Changing a minibinder for a LytR/AlgR family response regulator

The target is a LytR/AlgR family response regulator transcription factor from Cytophagales, possibly a single domain of it.

Target sequence: MKVAIHPGTRNSYSEFQLQSVARHLNLPDIVLPFWGQRRKIPAYRITWLEGKGNYTVVHFSDGSEMIVSLTLKKLEGRLPSEIFVRPHKKSIINLLYLQEIRTGKSVSICLANGNEIEVSRRKTTQFMKLVVAFQQEFLPLTMPYAMA

Starting minibinder: SKREKRIEQHEKLKELLEKFLEAKNKEELEEAIDQITSLVAKMEEVDKGVDAAVKLIFAVQEDPDFSDLEELKELARKAIEEVEKVIEELKNQ

The two are predicted to dock like this:
């Protein structure tokens, strides 16, 4: 069974819509180490984070990546929980980029950039609750794009 | 296949590490590290070659002006060595 969150292409949110969500939720910028300095990144620029044990790959909306020497657990504490959820021990995803949820033998999600990410069985119920809460809060902000 | 893709990725990683060793200026060093980082981020399996490249990436993050360039190049040479071992292992499966 499929549950489409943002029907259409992976570009369903405009930059203006993303900025509007950030203002509505008062989302903080995310501080990441970058070239020996600390840089502030708008939260909506991060699509998902991939745990590799002792380091994390940060994926950005422009298709670029950054590797940081922080665990997913440590990064999770720095991310606004209104839009970032951890459906698997190795993945944190940004709900703004969630395109589709697929169910069957296991639960997986598709992000706007085409990535498919597993949802662990233990986390499925909580994940679905967070998605519903996100839809109730944010679909009105984005409905003109989805309705077009 | 996944094994063929891993071999190709490791061969490209070796090429980019050699580019870092051959860089003539800061701009070329930065370009090589950016390309190494982007490739490593897309490599699904973590092995000794990938780990060695990650150590270089972190060392550059802590030394963005390349003030200890010979230490960074030694890390790159070590990474090439580990990547070559992984390539041989994958080809002999």
């Amino acid at each position: 069974m499929k549950v489409a969150i943002h029907p259409g292409t992976r570009n369903s949110y405009s930059e203006f819509q993303l900025q509007s969500v950030a203002r509505h939720l008062n989302l903080p910028d995310i501080v990441l180490p970058f070239w020996g300095q600390r840089r502030k990144i708008p939260a909506y620029r991060i699509t998902w984070l991939e745990g590799k044990g002792n380091y994390t790959v940060v994926h950005f909306s422009d298709g670029s990546e950054m590797i940081v020497s922080l665990t997913l657990k440590k990064l999770e504490g720095r991310l606004p929980s209104e839009i970032f959820v951890r459906p698997h021990k190795k993945s944190i995803i940004n709900l703004l980029y969630l395109q589709e949820i697929r169910t069957g033998k296991s639960v997986s999600i598709c992000l706007a950039n085409g990535n498919e990410i597993e949802v662990s069985r233990r986390k499925t119920t909580q994940f679905m609750k967070l998605v519903v809460a996100f839809q109730q809060e944010f679909l009105p902000l984005t409905m003109p794009y989805a309705m077009a | 296949s996944k094994r063929e893709k891993r071999i190709e990725q490791h061969e490209k990683l070796k090429e980019l590490l050699e580019k870092f060793l051959e860089a003539k200026n800061k701009e070329e060093l930065e370009e090589a590290i950016d390309q190494i980082t982007s490739l490593v981020a897309k490599m699904e399996e973590v092995d000794k070659g990938v780990d060695a490249a990650v150590k270089l990436i972190f060392a550059v993050q802590e030394d963005p002006d390349f003030s200890d360039l010979e230490e960074l190049k030694e890390l790159a040479r070590k990474a090439i060595e580990e990547v070559e071992k992984v390539i041989e292992e994958l080809k002999n499966q």

All structures and effects described here come from comparing computer predictions, and none has been measured.

What happens with proline in place of Glu30 and asparagine in place of Ala41, both in the binder's second helix? Glu30 has no lasting contact, while Ala41 rests against the target's Val57 and Glu65. The variant comes out far behind the starting design, our baseline, and the prediction finds no reliable arrangement for it. Proline may disrupt the helix, or asparagine may crowd the space that alanine fills.

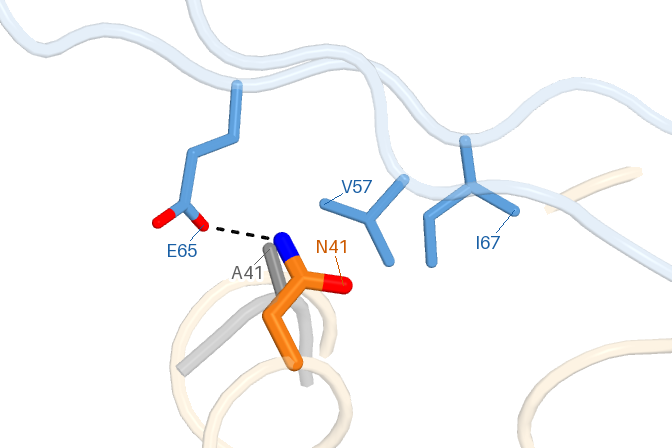
Asparagine in place of binder Ala41 near target Val57, Glu65 and Ile67, with the old side chain gray, the new one orange and target residues blue. Each close-up shows one of several predicted models, with close polar atoms joined by dashes; the text follows the consensus of the predictions, so the two can differ.

How does the binder fare with glutamate in place of Asp34, in helix 2, and tyrosine in place of Phe66, in a loop? Neither original residue touches the target consistently. The pair is predicted to be harmless, and the baseline stays. The new side chains make no lasting contact either, which probably explains the indifference.

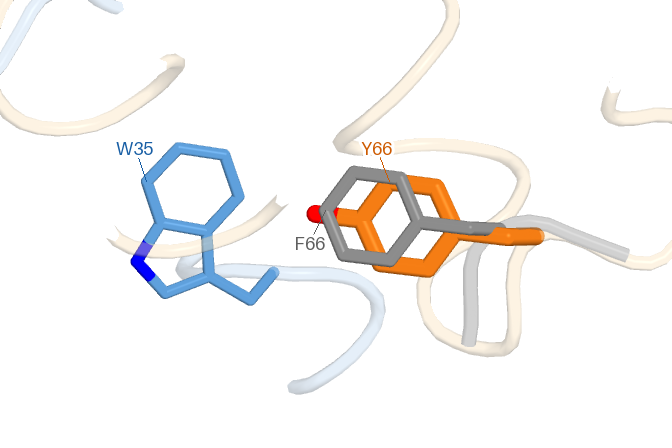
Tyrosine in place of binder Phe66, with target Trp35.

What about aspartate in place of Glu44 and lysine in place of Gln61? The loop residue Glu44 hydrogen-bonds through its backbone to the target's Lys52, and Gln61, in helix 3, bonds to the backbone of the target's Ile67. These replacements are predicted to weaken binding. Both hydrogen bonds survive, so the contacts do not explain the loss.

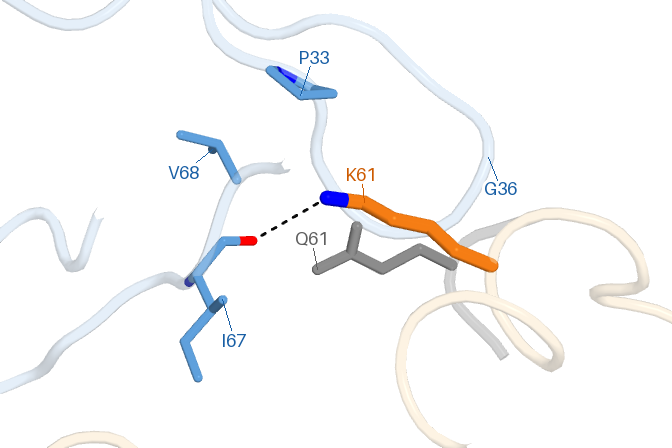
Lysine in place of binder Gln61, with target Pro33, Gly36, Ile67 and Val68.

What follows from phenylalanine in place of Val40 and histidine in place of Phe58? Val40 touches the target's Ile67, while Phe58, in helix 3, lies across its Tyr55, Ile67, Val68 and Ser69. The variant comes out behind in the prediction. Phe40 still meets Ile67, but the binder shifts, and His58 now lies against the target's Phe34 and Trp35 and bonds to the Ile67 backbone. The binder gains bonds to target Lys52 but loses the salt bridge from its Lys42 to target Glu65. Extra bulk at 40 or a more polar ring at 58 may unsettle the original fit.

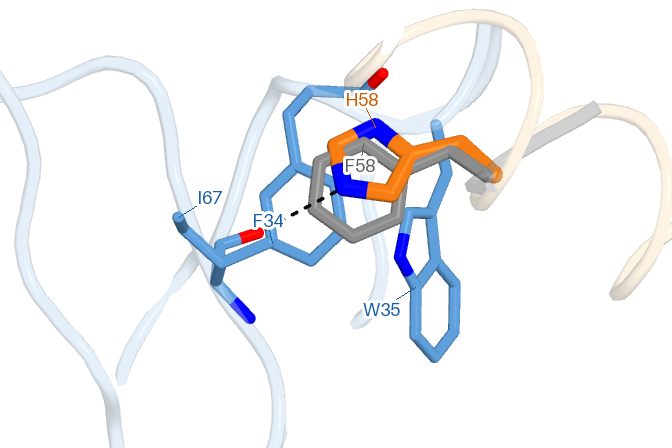
Histidine in place of binder Phe58, with target Phe34, Trp35 and Ile67 and the old binder overlaid on the new pose.

What is the effect of valine in place of Thr37 and isoleucine in place of Val46? Thr37, in helix 2, meets the target's Ile67, and Val46, in a loop, meets its Lys52. The pair is predicted to be tolerated, leaving the baseline as it is. Val37 keeps threonine's contact, as its similar shape would suggest. Ile46 only grazes the target's Lys52 and Tyr55, and binder Glu44 loses its backbone bond.

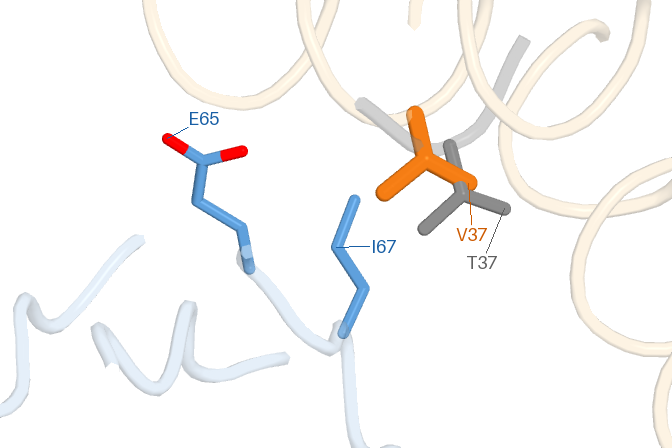
Valine in place of binder Thr37, with target Glu65 and Ile67.

How does the complex respond to glycine in place of Ala41 and asparagine in place of Asp51? Ala41 sits against the target's Val57 and Glu65, and Asp51, in helix 3, brushes its Tyr55. The variant comes out about level in the prediction and is not kept. Gly41 makes only faint contacts, and Asn51 still brushes Tyr55. Alanine's methyl group seems dispensable here.

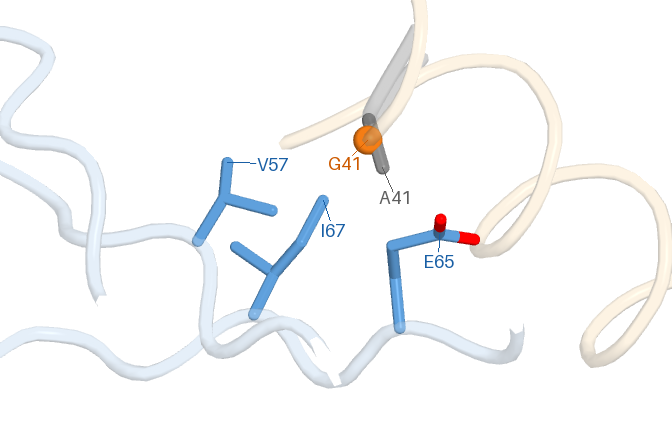
Glycine in place of binder Ala41, with target Val57, Glu65 and Ile67.

What comes of leucine in place of Glu44 and isoleucine in place of Val54? Glu44 has its backbone bond to target Lys52, and Val54, in helix 3, leans on target Tyr55. These replacements are predicted to be tolerated, with no gain to carry forward. The binder shifts, Leu44 nestles against the target's Lys52, Tyr55 and Ile67, and Ile54 stays on Tyr55. The new nonpolar contact may offset the loss of binder Lys42's salt bridge.

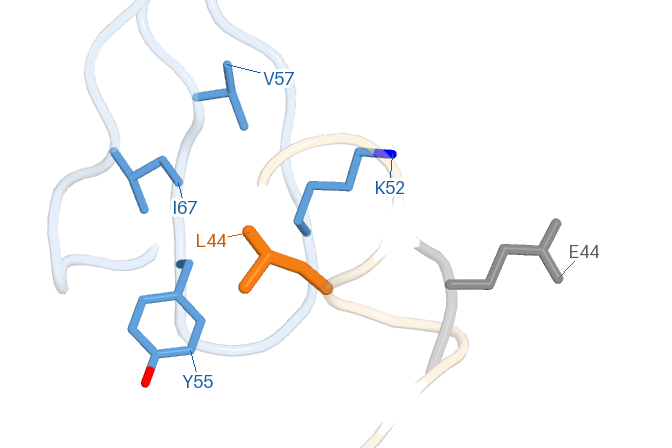
Leucine in place of binder Glu44, with target Lys52, Tyr55, Val57 and Ile67 and the old binder overlaid on the new pose.

And tyrosine in place of Glu44, together with glutamine in place of Ile57? Glu44 bonds to the target's Lys52, while Ile57, in helix 3, lightly touches its Ile67. This combination is predicted to destabilize the complex. Tyr44 only skims Lys52, without the backbone bond, and Gln57 remains marginal. Unlike leucine, tyrosine gains no close packing in return, though a polar residue at 57 could also be responsible.

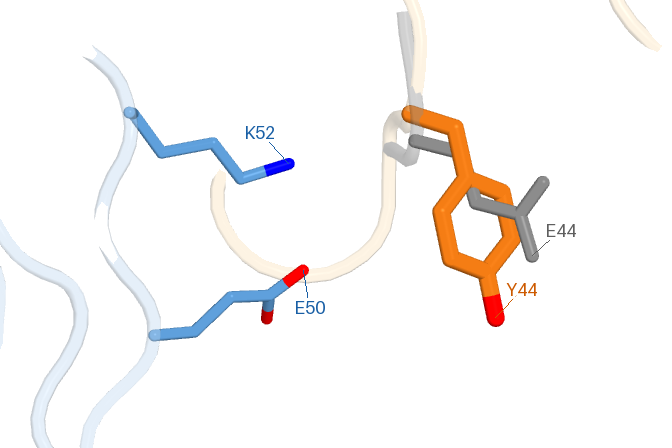
Tyrosine in place of binder Glu44, with target Glu50 and Lys52.

What happens in helix 2 with valine in place of Ile33 and leucine in place of Thr37? Ile33 has no regular partner, and Thr37 touches the target's Ile67. The changes are predicted to be harmless, and the baseline stands. Val33 has no partner either, while Leu37 reaches both Glu65 and Ile67 on the target, suggesting room for a somewhat larger nonpolar group.

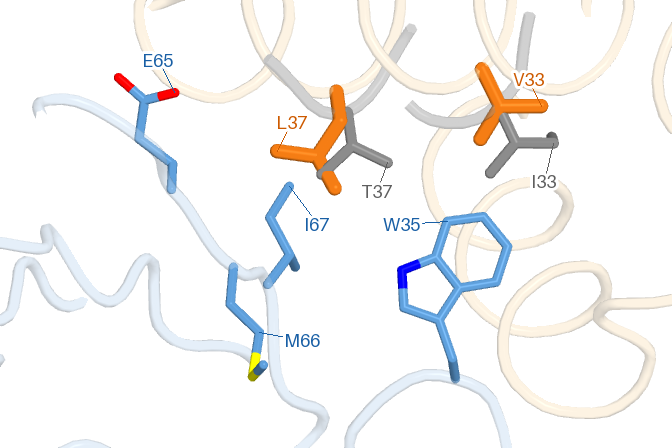
Leucine in place of binder Thr37 and valine in place of Ile33, with target Trp35, Glu65, Met66 and Ile67.

How about arginine in place of Thr37 and glycine in place of Ala41? The originals cover the target's Ile67, Val57 and Glu65. The pair is predicted to be severely damaging, and no dependable pose emerges. Since Gly41 was tolerated earlier, suspicion falls on a long, charged arginine beside nonpolar Ile67, although the combination may matter.

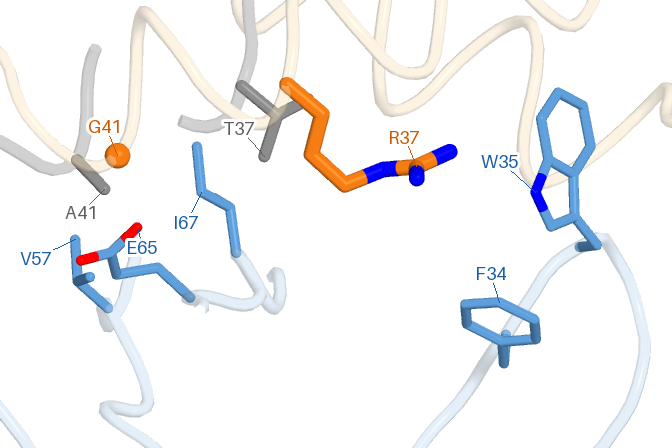
Arginine in place of binder Thr37 and glycine in place of Ala41, with target Phe34, Trp35, Val57, Glu65 and Ile67.

What results from tyrosine in place of Ile33 and valine in place of Thr37? Ile33 makes no lasting contact, and Thr37 rests on target Ile67. The variant comes out ahead in the prediction and becomes the baseline. Val37 keeps the Ile67 contact, while Tyr33 and the binder's Phe66 now meet the target's Trp35. A large ring suits that broad aromatic surface. Val37 brought no gain in an earlier pair, so tyrosine is the likelier contributor, though it is not tested alone.

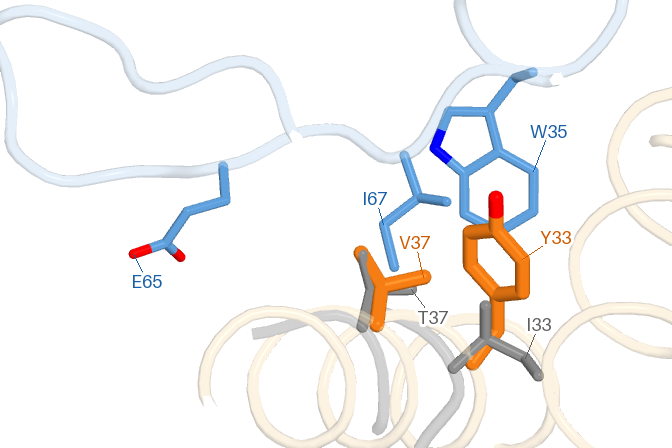
Tyrosine in place of binder Ile33 and valine in place of Thr37, with target Trp35, Glu65 and Ile67.

How does this baseline take serine in place of Val46 and methionine in place of Gln61? Val46 touches the target's Lys52, and Gln61 bonds to the backbones of its Gly36 and Ile67. The replacements are predicted to weaken binding greatly, leaving no trustworthy pose. Methionine lacks glutamine's hydrogen-bonding amide and serine offers less nonpolar surface than valine, so either could be the cause.

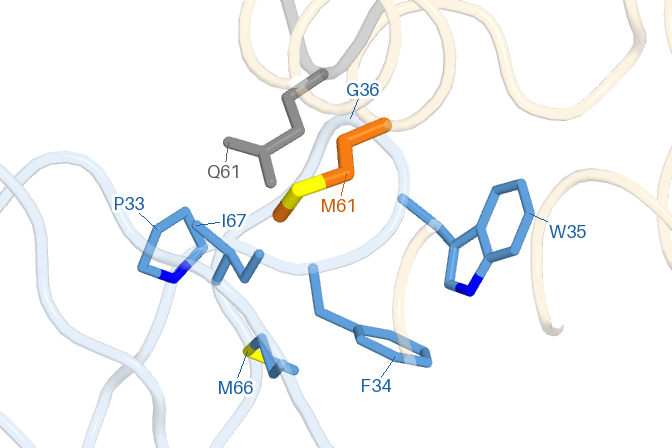
Methionine in place of binder Gln61, with target Pro33, Phe34, Trp35, Gly36, Met66 and Ile67.

What do lysine in place of Glu30 and proline in place of Ser67 do? Glu30 now lies against the target's Trp35, while the binder's loop residue Ser67 has no consistent contact. They are predicted to stabilize the complex, and both enter the baseline. Lys30, Pro67 and the binder's Phe20 all touch Trp35. Binder Val37 gains target Met66, though binder Phe58 leaves target Ile67 and Val68. Lysine's long chain and proline's ring plausibly help enclose the tryptophan, and proline may also stiffen the loop.

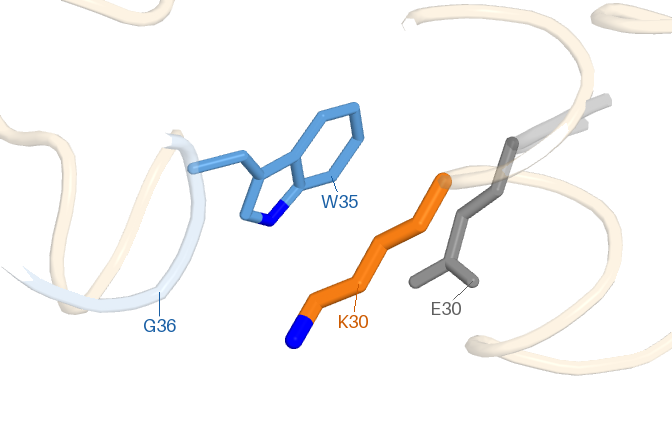
Lysine in place of binder Glu30, with target Trp35 and Gly36.

What about the loop replacements arginine in place of Val46 and serine in place of Asp65? Val46 now rests on the target's Tyr55, and the binder's Asp65 skims its Gly36, Gln37 and Arg38. The pair is predicted to be advantageous and is carried forward. Arg46 keeps the Tyr55 contact and hydrogen-bonds to the target's Asn54 and Lys52 backbone. Ser65 bonds to the target's Gly36 backbone, and binder Leu29 reaches target Trp35. Both new side chains can donate hydrogen bonds, which likely suits these target loops.

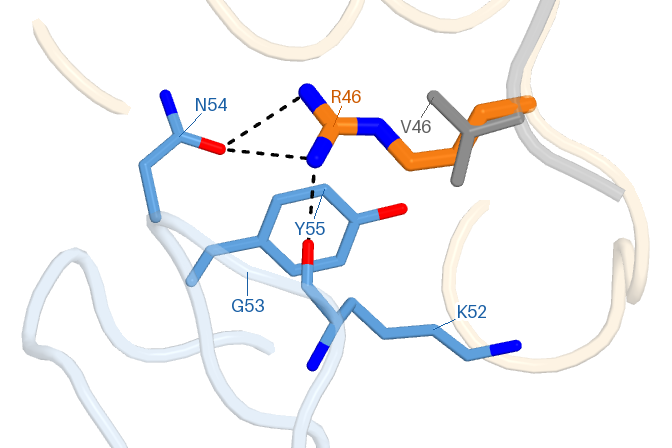
Arginine in place of binder Val46, with target Lys52, Gly53, Asn54 and Tyr55.

What follows from alanine in place of Val37 and isoleucine in place of Leu72? Val37 touches the target's Met66, and Leu72, in helix 4, touches its Trp35. The variant is predicted to be harmful. Ile72 keeps its contact, but Ala37 merely grazes target Ile67, and binder Lys42 loses its salt bridge. Alanine may be too small to fill this spot.

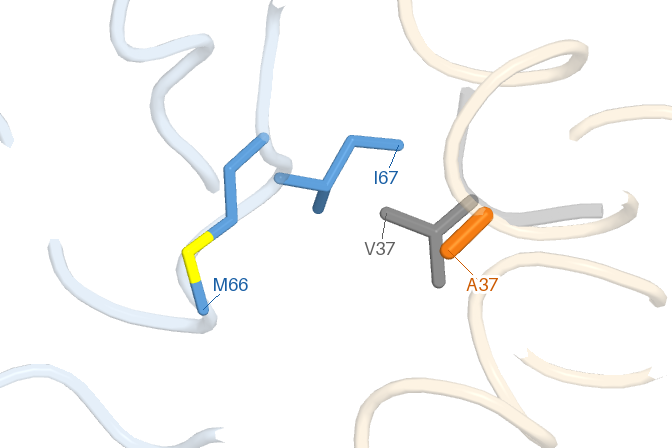
Alanine in place of binder Val37, with target Met66 and Ile67.

How does the binder do with asparagine in place of Leu29 and tyrosine in place of Glu44? Leu29, in helix 2, lies against target Trp35, and Glu44 bonds to target Lys52. The variant comes out far behind in the prediction. Asn29 still touches Trp35, but a polar amide is probably a poor substitute for leucine there. Tyr44 again lacks the backbone bond, and binder Lys42's salt bridge disappears, so both replacements are suspect.

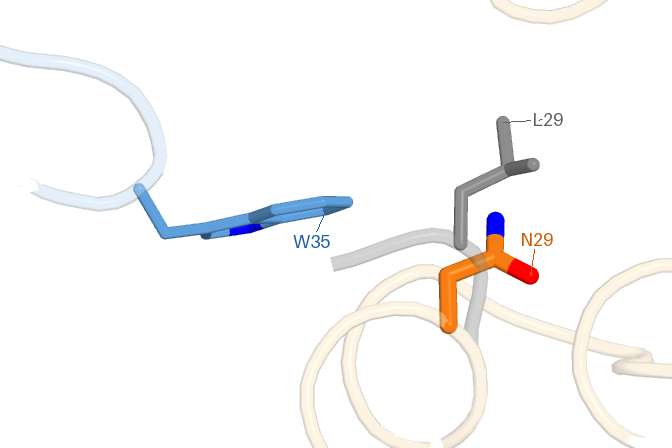
Asparagine in place of binder Leu29, with target Trp35.

What happens with methionine in place of Tyr33 and aspartate in place of Ser65? Tyr33 lies on the target's Trp35, and Ser65 bonds to its Gly36 backbone. The pair is predicted to destabilize the complex strongly. Met33 still reaches Trp35, but the binder's Phe20 and Leu29 lose it, Asp65 has no lasting contact, and binder Glu44 loses its bond. The enclosure around the tryptophan seems to loosen, through either change or both.

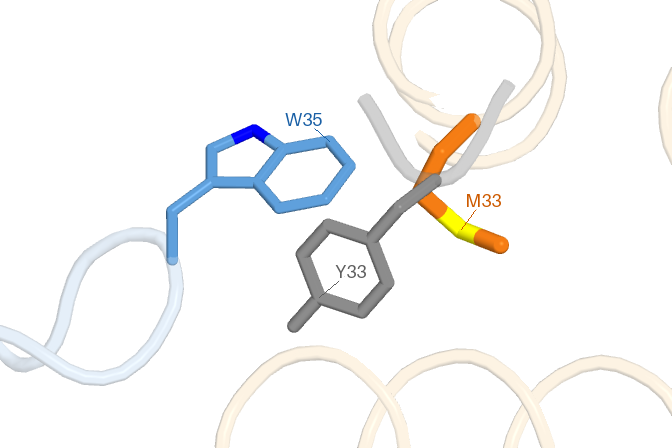
Methionine in place of binder Tyr33, with target Trp35.

The best design overall carries Lys30, Tyr33, Val37, Arg46, Ser65 and Pro67, and comes out far ahead of the start, with a confidently predicted interface.

Final minibinder: SKREKRIEQHEKLKELLEKFLEAKNKEELKEAYDQIVSLVAKMEERDKGVDAAVKLIFAVQEDPSFPDLEELKELARKAIEEVEKVIEELKNQ

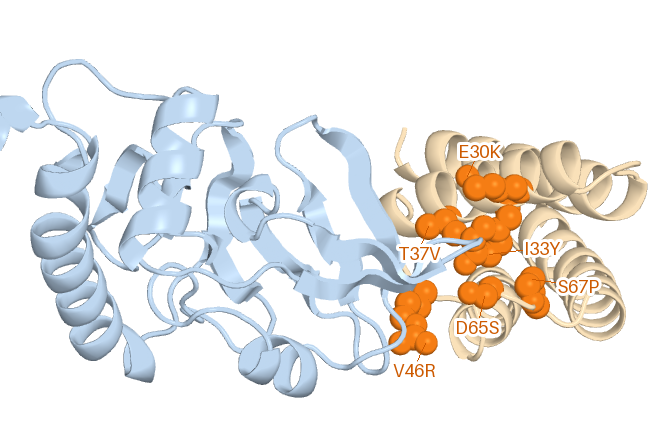
The final complex, with the target pale blue, the binder pale orange and side chains that differ from the start as orange spheres.

The predictions favor a binder that surrounds the target's Trp35 with aromatic and nonpolar surface, supplied here by Phe20, Leu29, Tyr33, Val60, Pro67, Leu69, Leu72 and the long chain of Lys30. Along the target's Val57, Met66 and Ile67, they favor modest nonpolar side chains such as the binder's Val37, Val40, Ala41 and Ile57, with Val54 and Phe58 covering target Tyr55.

Polar groups complete the modelled fit: binder Arg46 bonds to target Lys52 and Asn54, Ser65 to Gly36, and Gln61 to Ile67 and Ser69. Binder Lys42 pairs with target Glu65, though one tolerated variant does without that bridge.

Because the replacements came in pairs, the cautions are tentative. The predictions argue against proline within helix 2, asparagine at binder position 29 or 41, arginine or alanine at 37, bulk at 40 and tyrosine at 44, and against giving up Tyr33, Phe58, Gln61 or Ser65.